Mutating a minibinder against a fungal Kp4 domain protein

The target was a fungal protein containing a killer toxin Kp4 domain.

Target sequence: MHFTTLIASAVLALGVSAEGINCHGSSNCANAGFKLTGLLRTAQDLNDNKWYYNGQHIACWQALDKTGFCAFLQNTGGLPGKDIKKLLQELVNHGCAKCGSVPAFYPSDNDIKSHGMLTVNYVSKTNCNGLC

The binder, a 92-residue miniprotein, began as: QEDFDERAADLQQEFLQRIRFQDPKLFQQYNQAMDRIAQEAGDDGQSEETNQRQDRAFQRTFAQFLQNQGGDSSEQDRRLLEFFYDYNRRRA

Backbone model:
């Protein structure tokens, strides 16, 4: 069996809910200066009760040229800051170093078609209406 | 003030869950509109205009949900809708 280098088969057997998180993103996610743990730290300043809608840049790491990496929601309809903090923590706990996505109802319901997700990925133009 | 912010966030979550459960087609239309507004904004997804468009889409969806209940909506629900209009405008 050629499966041992892909740890996923053993994890799939034990953690169906872990299949909901991925660490994928733009090729720009290999940026040496950006770390997801840094974004999580910035996100601790989020107002727990502030509401964010799909596509809004919630928290960002901004490079000098205003490109960077942001957290944003996809297909959720909206979430408050307290849920966003929780989901970002789940991304870090999963082992994502840079970019990734986590279902909005992780781990109880990982169907992103029904409930959406929180994504951290490269954006070509960051802004600080959210956090930087 | 923190009590009002926490109350507003809790109510917004509760209403979205009520719409999701009781009128899933309306919820789907709402969520598609949110994605469309965000896609049209592109890199300006945090602009004040984009935020205001999404706020209005939420408010219209909530108003439509209450109207579709055919007189079952309470006066409390209508007052909460007015609260969301005022609250979101102040927070913009």
């Amino acid at each position: 069996m050629h499966f041992t280098t892909l740890i996923a088969s053993a994890v799939l057997a034990l953690g169906v809910s872990a299949e909901g998180i991925n660490c994928h993103g733009s090729s720009n996610c290999a940026n040496a200066g950006f770390k997801l743990t840094g974004l999580l730290r910035t996100a601790q300043d989020l107002n727990d009760n502030k509401w964010y809608y799909n596509g809004q840049h919630i928290a960002c790491w901004q490079a000098l040229d205003k490109t960077g990496f942001c957290a944003f929601l996809q297909n959720t309809g909206g979430l408050p800051g307290k849920d966003i903090k929780k989901l970002l923590q789940e991304l870090v706990n999963h082992g994502c170093a840079k970019c990734g996505s986590v279902p909005a109802f992780y781990p109880s319901d990982n169907d992103i078609k029904s409930h959406g997700m929180l994504t951290v990925n490269y954006v070509s133009k960051t802004n600080c209406n959210g956090l930087c | 003030q923190e009590d009002f912010d926490e109350r507003a966030a809790d109510l917004q979550q509760e209403f979205l869950q009520r719409i999701r459960f009781q009128d899933p087609k309306l919820f789907q239309q709402y969520n598609q509109a949110m994605d469309r507004i965000a896609q049209e904004a592109g890199d300006d997804g945090q602009s004040e205009e984009t935020n205001q468009r999404q706020d209005r889409a939420f408010q219209r969806t909530f108003a439509q949900f209450l109207q579709n209940q055919g007189g079952d909506s309470s006066e409390q629900d209508r007052r909460l809708l007015e609260f969301f209009y005022d609250y979101n405008r102040r927070r913009a």

The site on the target consisted mostly of loops, including the stretches from Asn49 to His57 and from Asn75 to Pro80, with Lys82, Asp83, Ser114 and His115 contributed by helices. The binder faced it with three helices and a loop. All structures and changes in binding described here were computed, not measured. Each step mutated the current lead, which at first was the starting design.

1. Tyr30→Phe, if tested, was expected to come out far behind the current lead. In the binder's second helix, Tyr30 had rested against the target's Gly77 and hydrogen-bonded to its backbone. The variant could not be placed reliably on the target. Phenylalanine lacks only the hydroxyl, which suggested that this polar group helped anchor the helix.

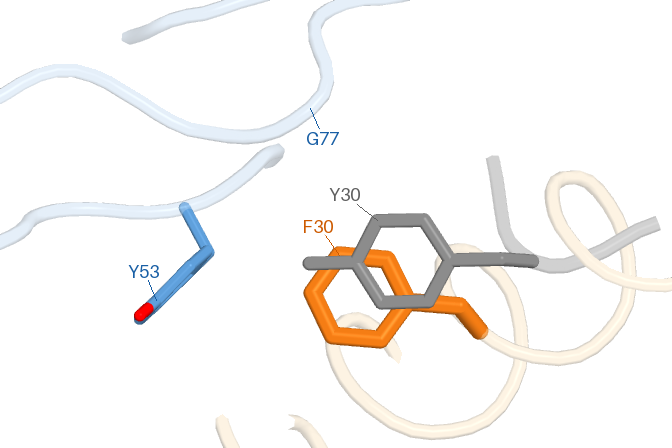
Tyr30→Phe beside the target's Tyr53 and Gly77, with the old side chain in gray, the new one in orange and target residues in blue. Each close-up shows one of several predicted models, with close polar atoms joined by dashes; the text counts only contacts that most of the models share.

2. Predicted affinity after Asp43→Leu stood far below that of the current lead. This binder loop residue had hydrogen-bonded to the target's Ser124 and leaned on Lys125. No dependable binding mode emerged for leucine, whose hydrocarbon side chain may have suited these polar neighbors poorly.

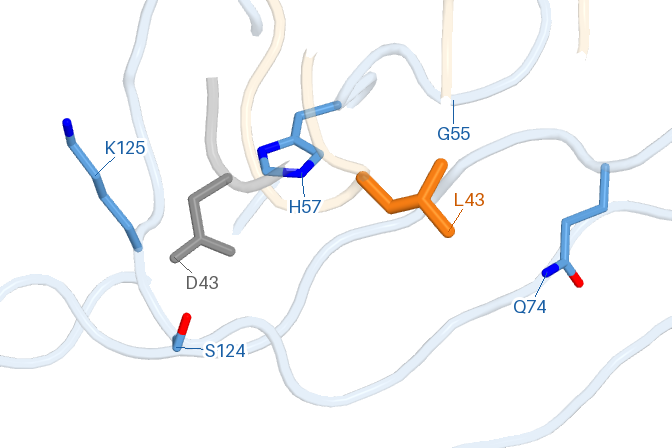
Asp43→Leu, overlaid on the earlier design's pose, near the target's Ser124 and Lys125.

3. For the Asn31→Gln variant, we expected much weaker binding than the current lead's. From the second helix, Asn31 had hydrogen-bonded to the target's Asn54 and Asn75 and to the backbone of Asn75 and Gly77. The variant's position was uncertain. Glutamine carries the same amide one carbon farther out, probably too far for this network.

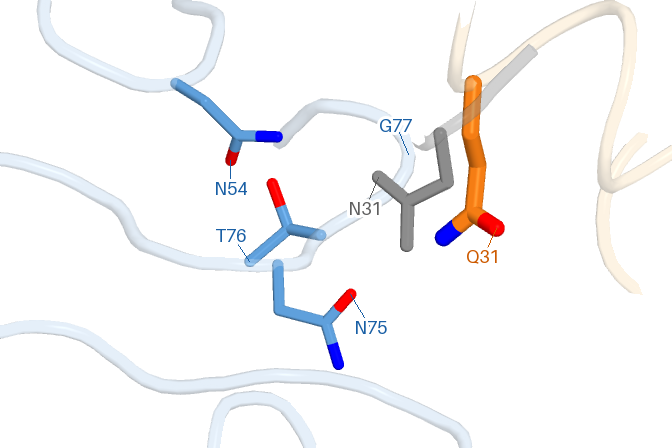
Asn31→Gln among the target's Asn54, Asn75, Thr76 and Gly77.

4. The model suggested that Asp10→Tyr left affinity far lower than before. Asp10, in the binder's first helix, had formed a salt bridge with the target's Lys82. A bulky, neutral ring cannot supply that charge pairing, which may be why no trustworthy complex was found.

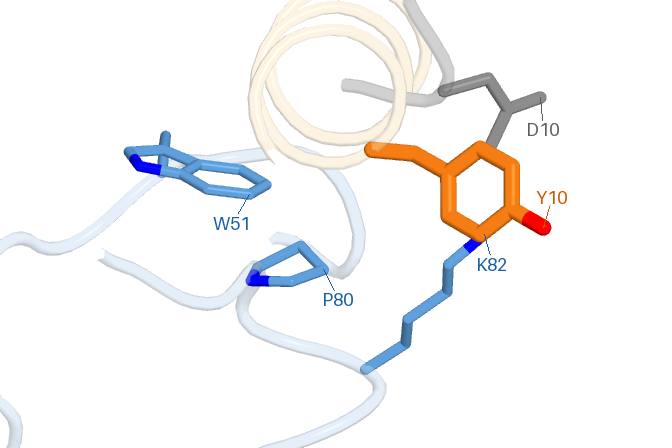
Asp10→Tyr, overlaid on the earlier design's pose, near the target's Trp51, Pro80 and Lys82.

5. After Gln12→Arg, the binder was predicted to bind far more loosely. Gln12, in the first helix, had lain against the target's Trp51 and hydrogen-bonded to Tyr53. The variant had no well-defined placement, so its contacts could not be read, but the longer, charged side chain may have fitted less comfortably here.

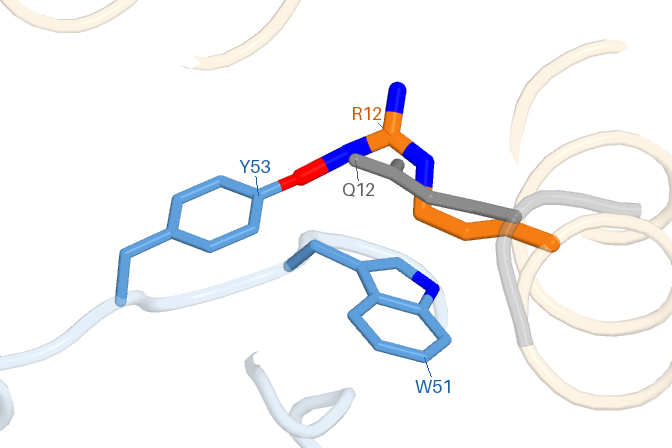
Gln12→Arg next to the target's Trp51 and Tyr53.

6. Met34→Gln was expected to come out ahead in a test, and it became the current lead. Both side chains reached from the second helix to the target's Tyr53 and Asn54. Elsewhere, the binder's Asp35 settled against the target's Asn54, while its Asp43 lost the hydrogen bond to the target's Ser124. These small changes did not clearly explain the gain.

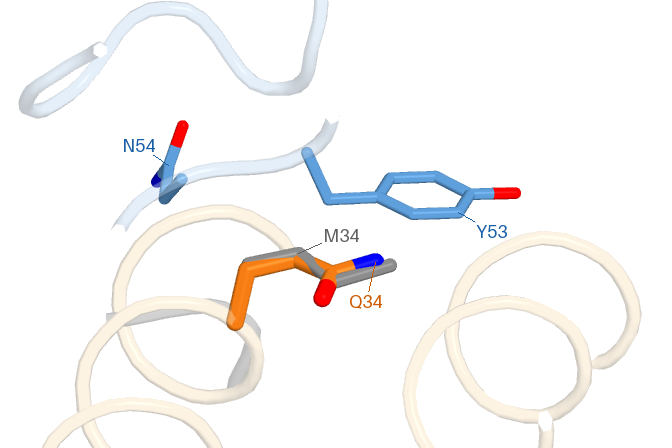
Met34→Gln against the target's Tyr53 and Asn54.

7. Computed affinity after Glu6→Lys stood above the current lead's, so Lys6 was carried forward along with Gln34. This first-helix position touched the target's Asn49 before and after, and the binder's Gln46 gained a hydrogen bond to the backbone of the target's Gly55. Simple charge pairing did not account for the result, since the new lysine lay on the same side of the site as the target's positive Lys82.

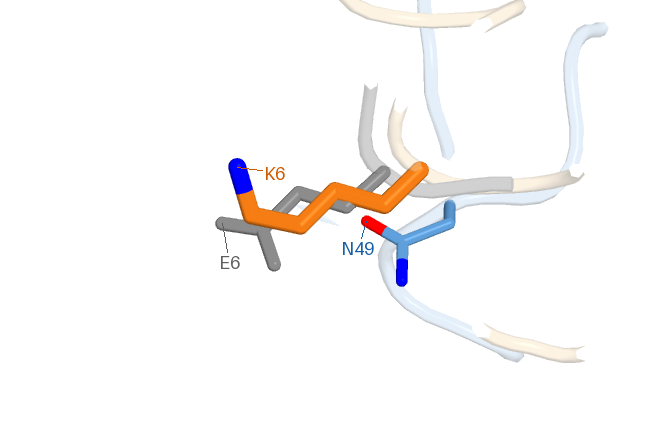
Glu6→Lys beside the target's Asn49.

8. For the variant combining Arg20→Phe and Gln54→Glu, we expected far weaker binding than the current lead's. The binder's Arg20, in the first helix, had contacted the target's Phe105 and hydrogen-bonded to His115 and the Ser114 backbone. The binder's Gln54, in the third helix, had lain on the target's Tyr53 and hydrogen-bonded to Gln56 and the Asn54 backbone. The variant could not be positioned with confidence. Both mutations removed hydrogen-bond donors, and neither could be blamed alone.

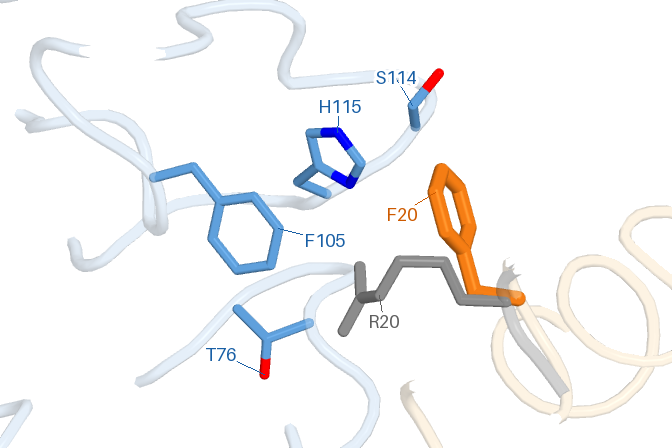
Arg20→Phe, overlaid on the earlier design's pose, near the target's Thr76, Phe105, Ser114 and His115.

9. The model suggested that Gln12→Arg, now made in the lead carrying Lys6 and Gln34, left affinity lower than before. This time arginine kept glutamine's contacts with the target's Trp51 and Tyr53. Farther away, the binder's Gln34 and Gly45 gained hydrogen bonds, but its Gln54 lost those to the target's Asn54 and Gln56. The cost may have come from disturbing the wider interface.

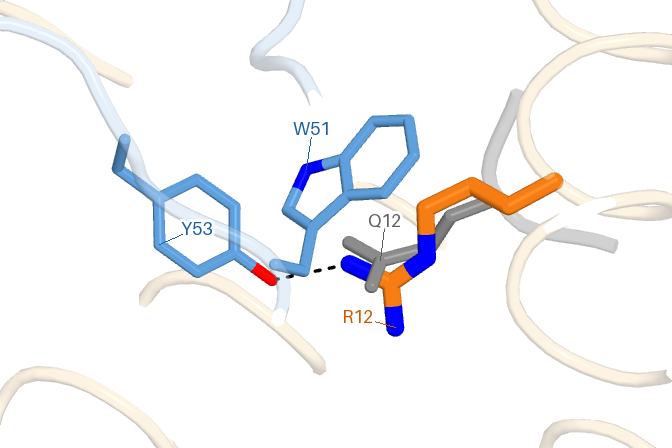
Gln12→Arg with the target's Trp51 and Tyr53.

10. After Ala38→Val and Asn51→Gln together, the binder was predicted to bind tighter, and both mutations entered the current lead. Position 38, in the second helix, only grazed the target with either residue. In the third helix, Asn51 had hydrogen-bonded to the target's Gln56, whereas Gln51 merely brushed it and its neighbors. The binder's Leu16 gained contact with the target's Gly78, while its Arg20, Asp35 and Asp43 lost interactions. The contacts gave no clear reason for the improvement, and neither mutation could take sole credit.

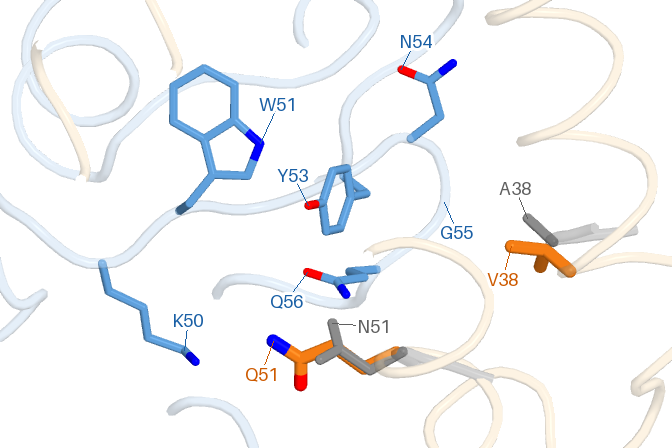
Asn51→Gln and Ala38→Val near the target's Lys50, Trp51, Tyr53, Asn54, Gly55 and Gln56.

11. Gln46→Asn, if tested, was expected to fall behind the current lead. From the binder's loop, Gln46 had hydrogen-bonded to the backbone of the target's Gly55 and His57 and nestled against Gln56, His57 and Asn127. Asparagine kept His57 and gained a hydrogen bond to Asn127, but lost Gly55 and Gln56. The shorter side chain apparently could not span the same stretch.

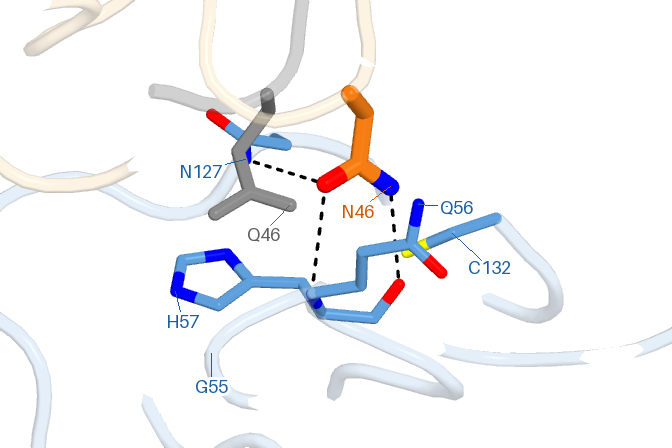
Gln46→Asn near the target's Gly55, Gln56, His57 and Asn127.

12. Modelled affinity after Gln54→Leu stood far below the current lead's. Leucine, in the binder's third helix, still touched the target's Tyr53 and Gln56, but glutamine's hydrogen bonds to Gln56 and the Asn54 backbone were gone. The binder's Asn31 and Gln46 also lost bonds to the target's backbone. Filling the space evidently did not replace the amide's chemistry.

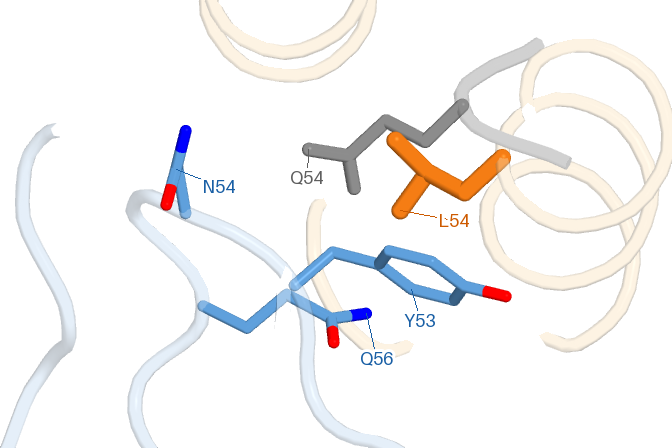
Gln54→Leu facing the target's Tyr53, Asn54 and Gln56.

13. For the Gln34→Met variant, we expected binding on par with the current lead's, and Gln34 stayed. Methionine made the same contacts with the target's Tyr53 and Asn54, and the binder's Arg20 regained its bond to the target's Ser114 backbone. The advantage of glutamine in step 6 therefore seemed to depend on the surrounding sequence.

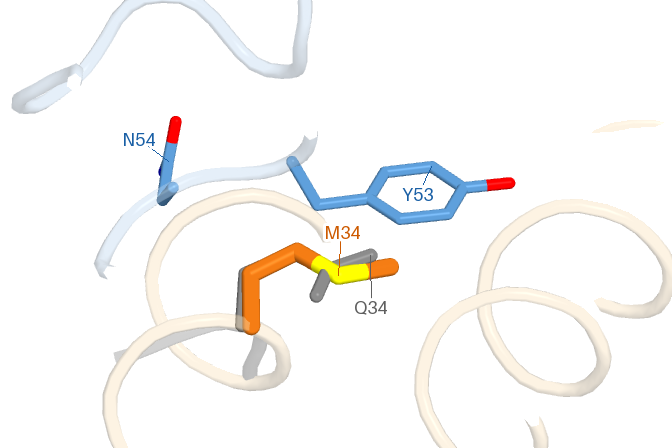
Gln34→Met against the target's Tyr53 and Asn54.

14. The model suggested that Gln12→Arg with Gln46→Asn left affinity lower than before. The binder's Arg12 again preserved the contacts with the target's Trp51 and Tyr53, while its Asn46 held on to the target's His57 and Asn127 but let go of Gly55 and Gln56. Each mutation had been unfavorable alone, and pairing them brought no rescue.

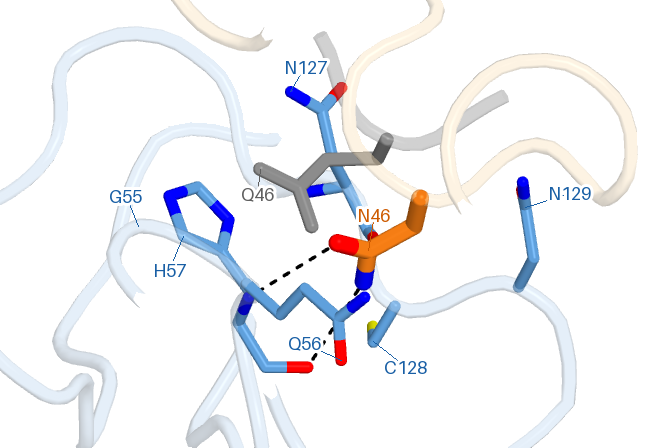
Gln46→Asn near the target's Gly55, Gln56, His57, Asn127 and Asn129.

15. After Gln54→Leu and Phe58→Met, both in the third helix, the binder was predicted to bind far more loosely. Leucine again gave up the hydrogen bonds to the target's Asn54 and Gln56. Methionine touched the target's Tyr53, as phenylalanine had, while the binder's Gln12 lost its bond to that tyrosine. Since Leu54 alone had caused a large drop, the effect of Met58 remained unknown.

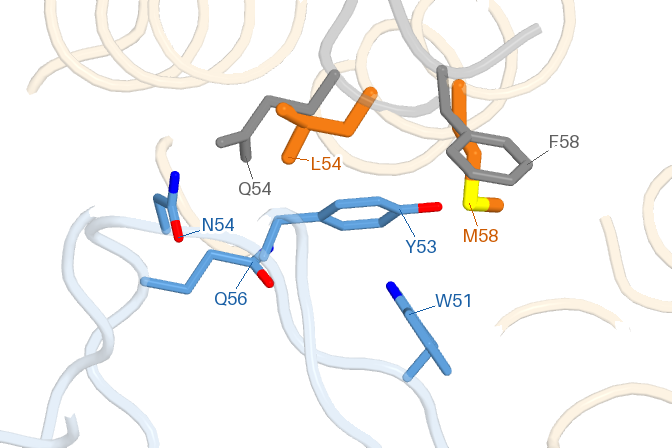
Gln54→Leu and Phe58→Met around the target's Trp51, Tyr53, Asn54 and Gln56.

16. Tyr30→Trp was expected to trail the current lead in a test. Tryptophan kept the hydrogen bond to the target's Gly77 backbone and also reached Tyr53. However, the binder's Phe58 lost contact with that tyrosine, and its Gln54 lost the bond to the target's Asn54 backbone. Together with step 1, this suggested that position 30 needed a donor, but that a larger ring disturbed its neighbors.

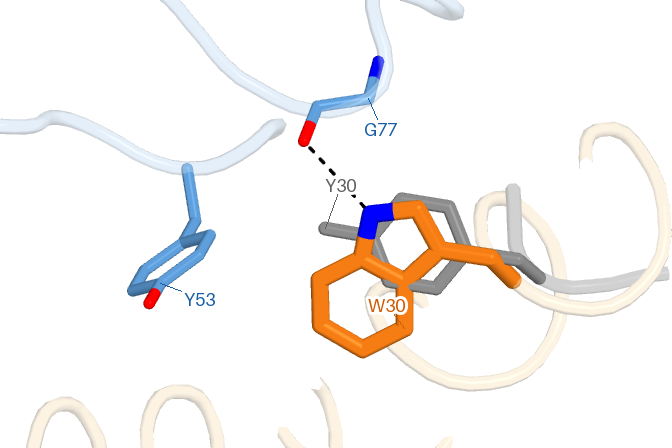
Tyr30→Trp beside the target's Tyr53 and Gly77.

17. Predicted affinity after Lys6→Tyr stood far below the current lead's. Tyrosine still touched the target's Asn49 and removed the like-charge proximity to Lys82, yet the binder shifted on the target and its Leu16 lost contact with the target's Gly78. A rigid ring may have been hard to accommodate at this edge of the site.

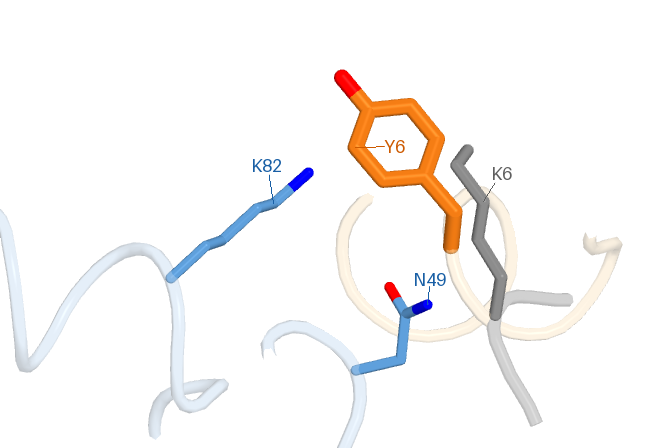
Lys6→Tyr near the target's Asn49 and Lys82.

18. For the variant with Ala9→Glu and Phe27→Met, we expected much weaker binding than the current lead's. Ala9, in the first helix, had sat against the target's Asn49, and Phe27, in the second, against the target's Thr76. No reliable complex emerged. Crowding by glutamate or loss of the aromatic ring could have been responsible, but the mutations were not tried separately.

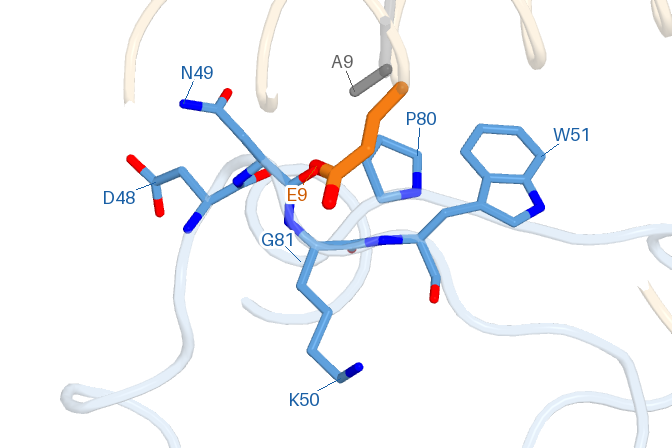
Ala9→Glu, overlaid on the earlier design's pose, near the target's Asp48, Asn49, Lys50, Trp51 and Pro80.

19. The model suggested that Lys6→Ser left affinity lower than before. Serine also touched the target's Asn49 and carried no charge to repel Lys82. The binder's Arg20 and Asp35 regained hydrogen bonds, but its Leu16 lost the target's Gly78 and its Arg20 lost the target's Phe105. Lysine had thus outperformed glutamate, tyrosine and serine, for reasons its own contacts did not reveal.

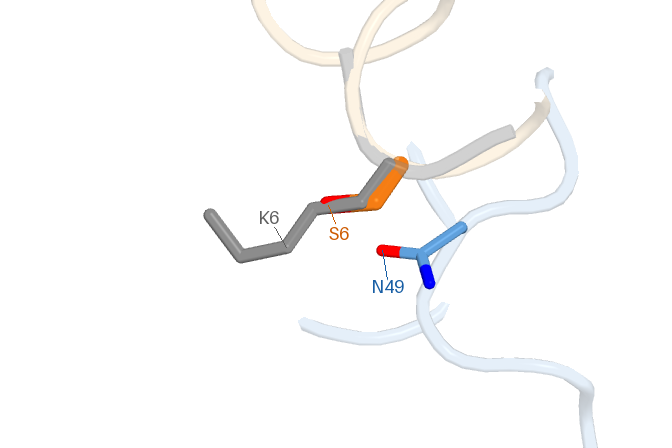
Lys6→Ser beside the target's Asn49.

The best design was the lead from step 10, carrying Glu6→Lys, Met34→Gln, Ala38→Val and Asn51→Gln. It was predicted to bind far better than the starting design, with a confidently modelled interface.

Final sequence: QEDFDKRAADLQQEFLQRIRFQDPKLFQQYNQAQDRIVQEAGDDGQSEETQQRQDRAFQRTFAQFLQNQGGDSSEQDRRLLEFFYDYNRRRA

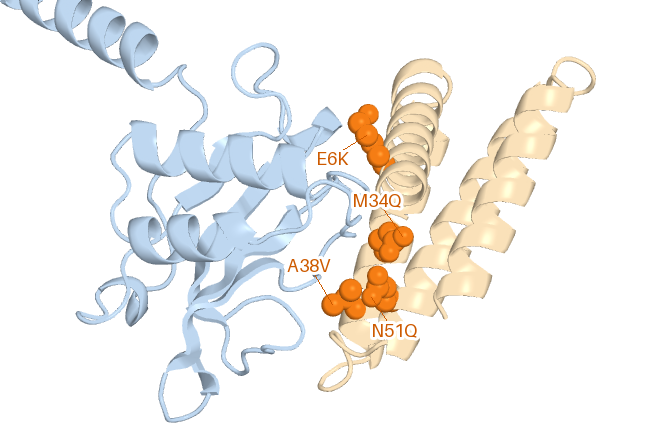
The whole final complex, with the target in pale blue, the binder in pale orange and the side chains that differ from the start as orange spheres.

Overall, the predictions favored a binder that met the target's loops with hydrogen-bonding side chains of the right length. These were Tyr30 for the target's Gly77 backbone, Asn31 for its Asn54, Asn75 and Gly77, Gln46 for its Gly55 and His57 backbone, and Gln54 for its Asn54 backbone and Gln56. The binder's first helix did best with a neutral Gln12 against the target's Trp51 and Tyr53, an acidic Asp10 opposite the target's Lys82, and lysine at position 6. Position 34 accepted either glutamine or methionine in the final design.

The binder's Ala9, Arg20, Phe27 and Phe58 also lined the interface, but were changed only in pairs, and its Gln13, Leu16, Phe21 and Asp55 made contacts that were never varied, so their individual needs remained open. The predictions argued against hydrophobic replacements for the binder's Asp10, Asp43 and Gln54, against lengthening or shortening its well-placed amides, and against extra bulk at positions 6, 12 and 30. The favorable mutations instead fell where the binder touched the target more lightly.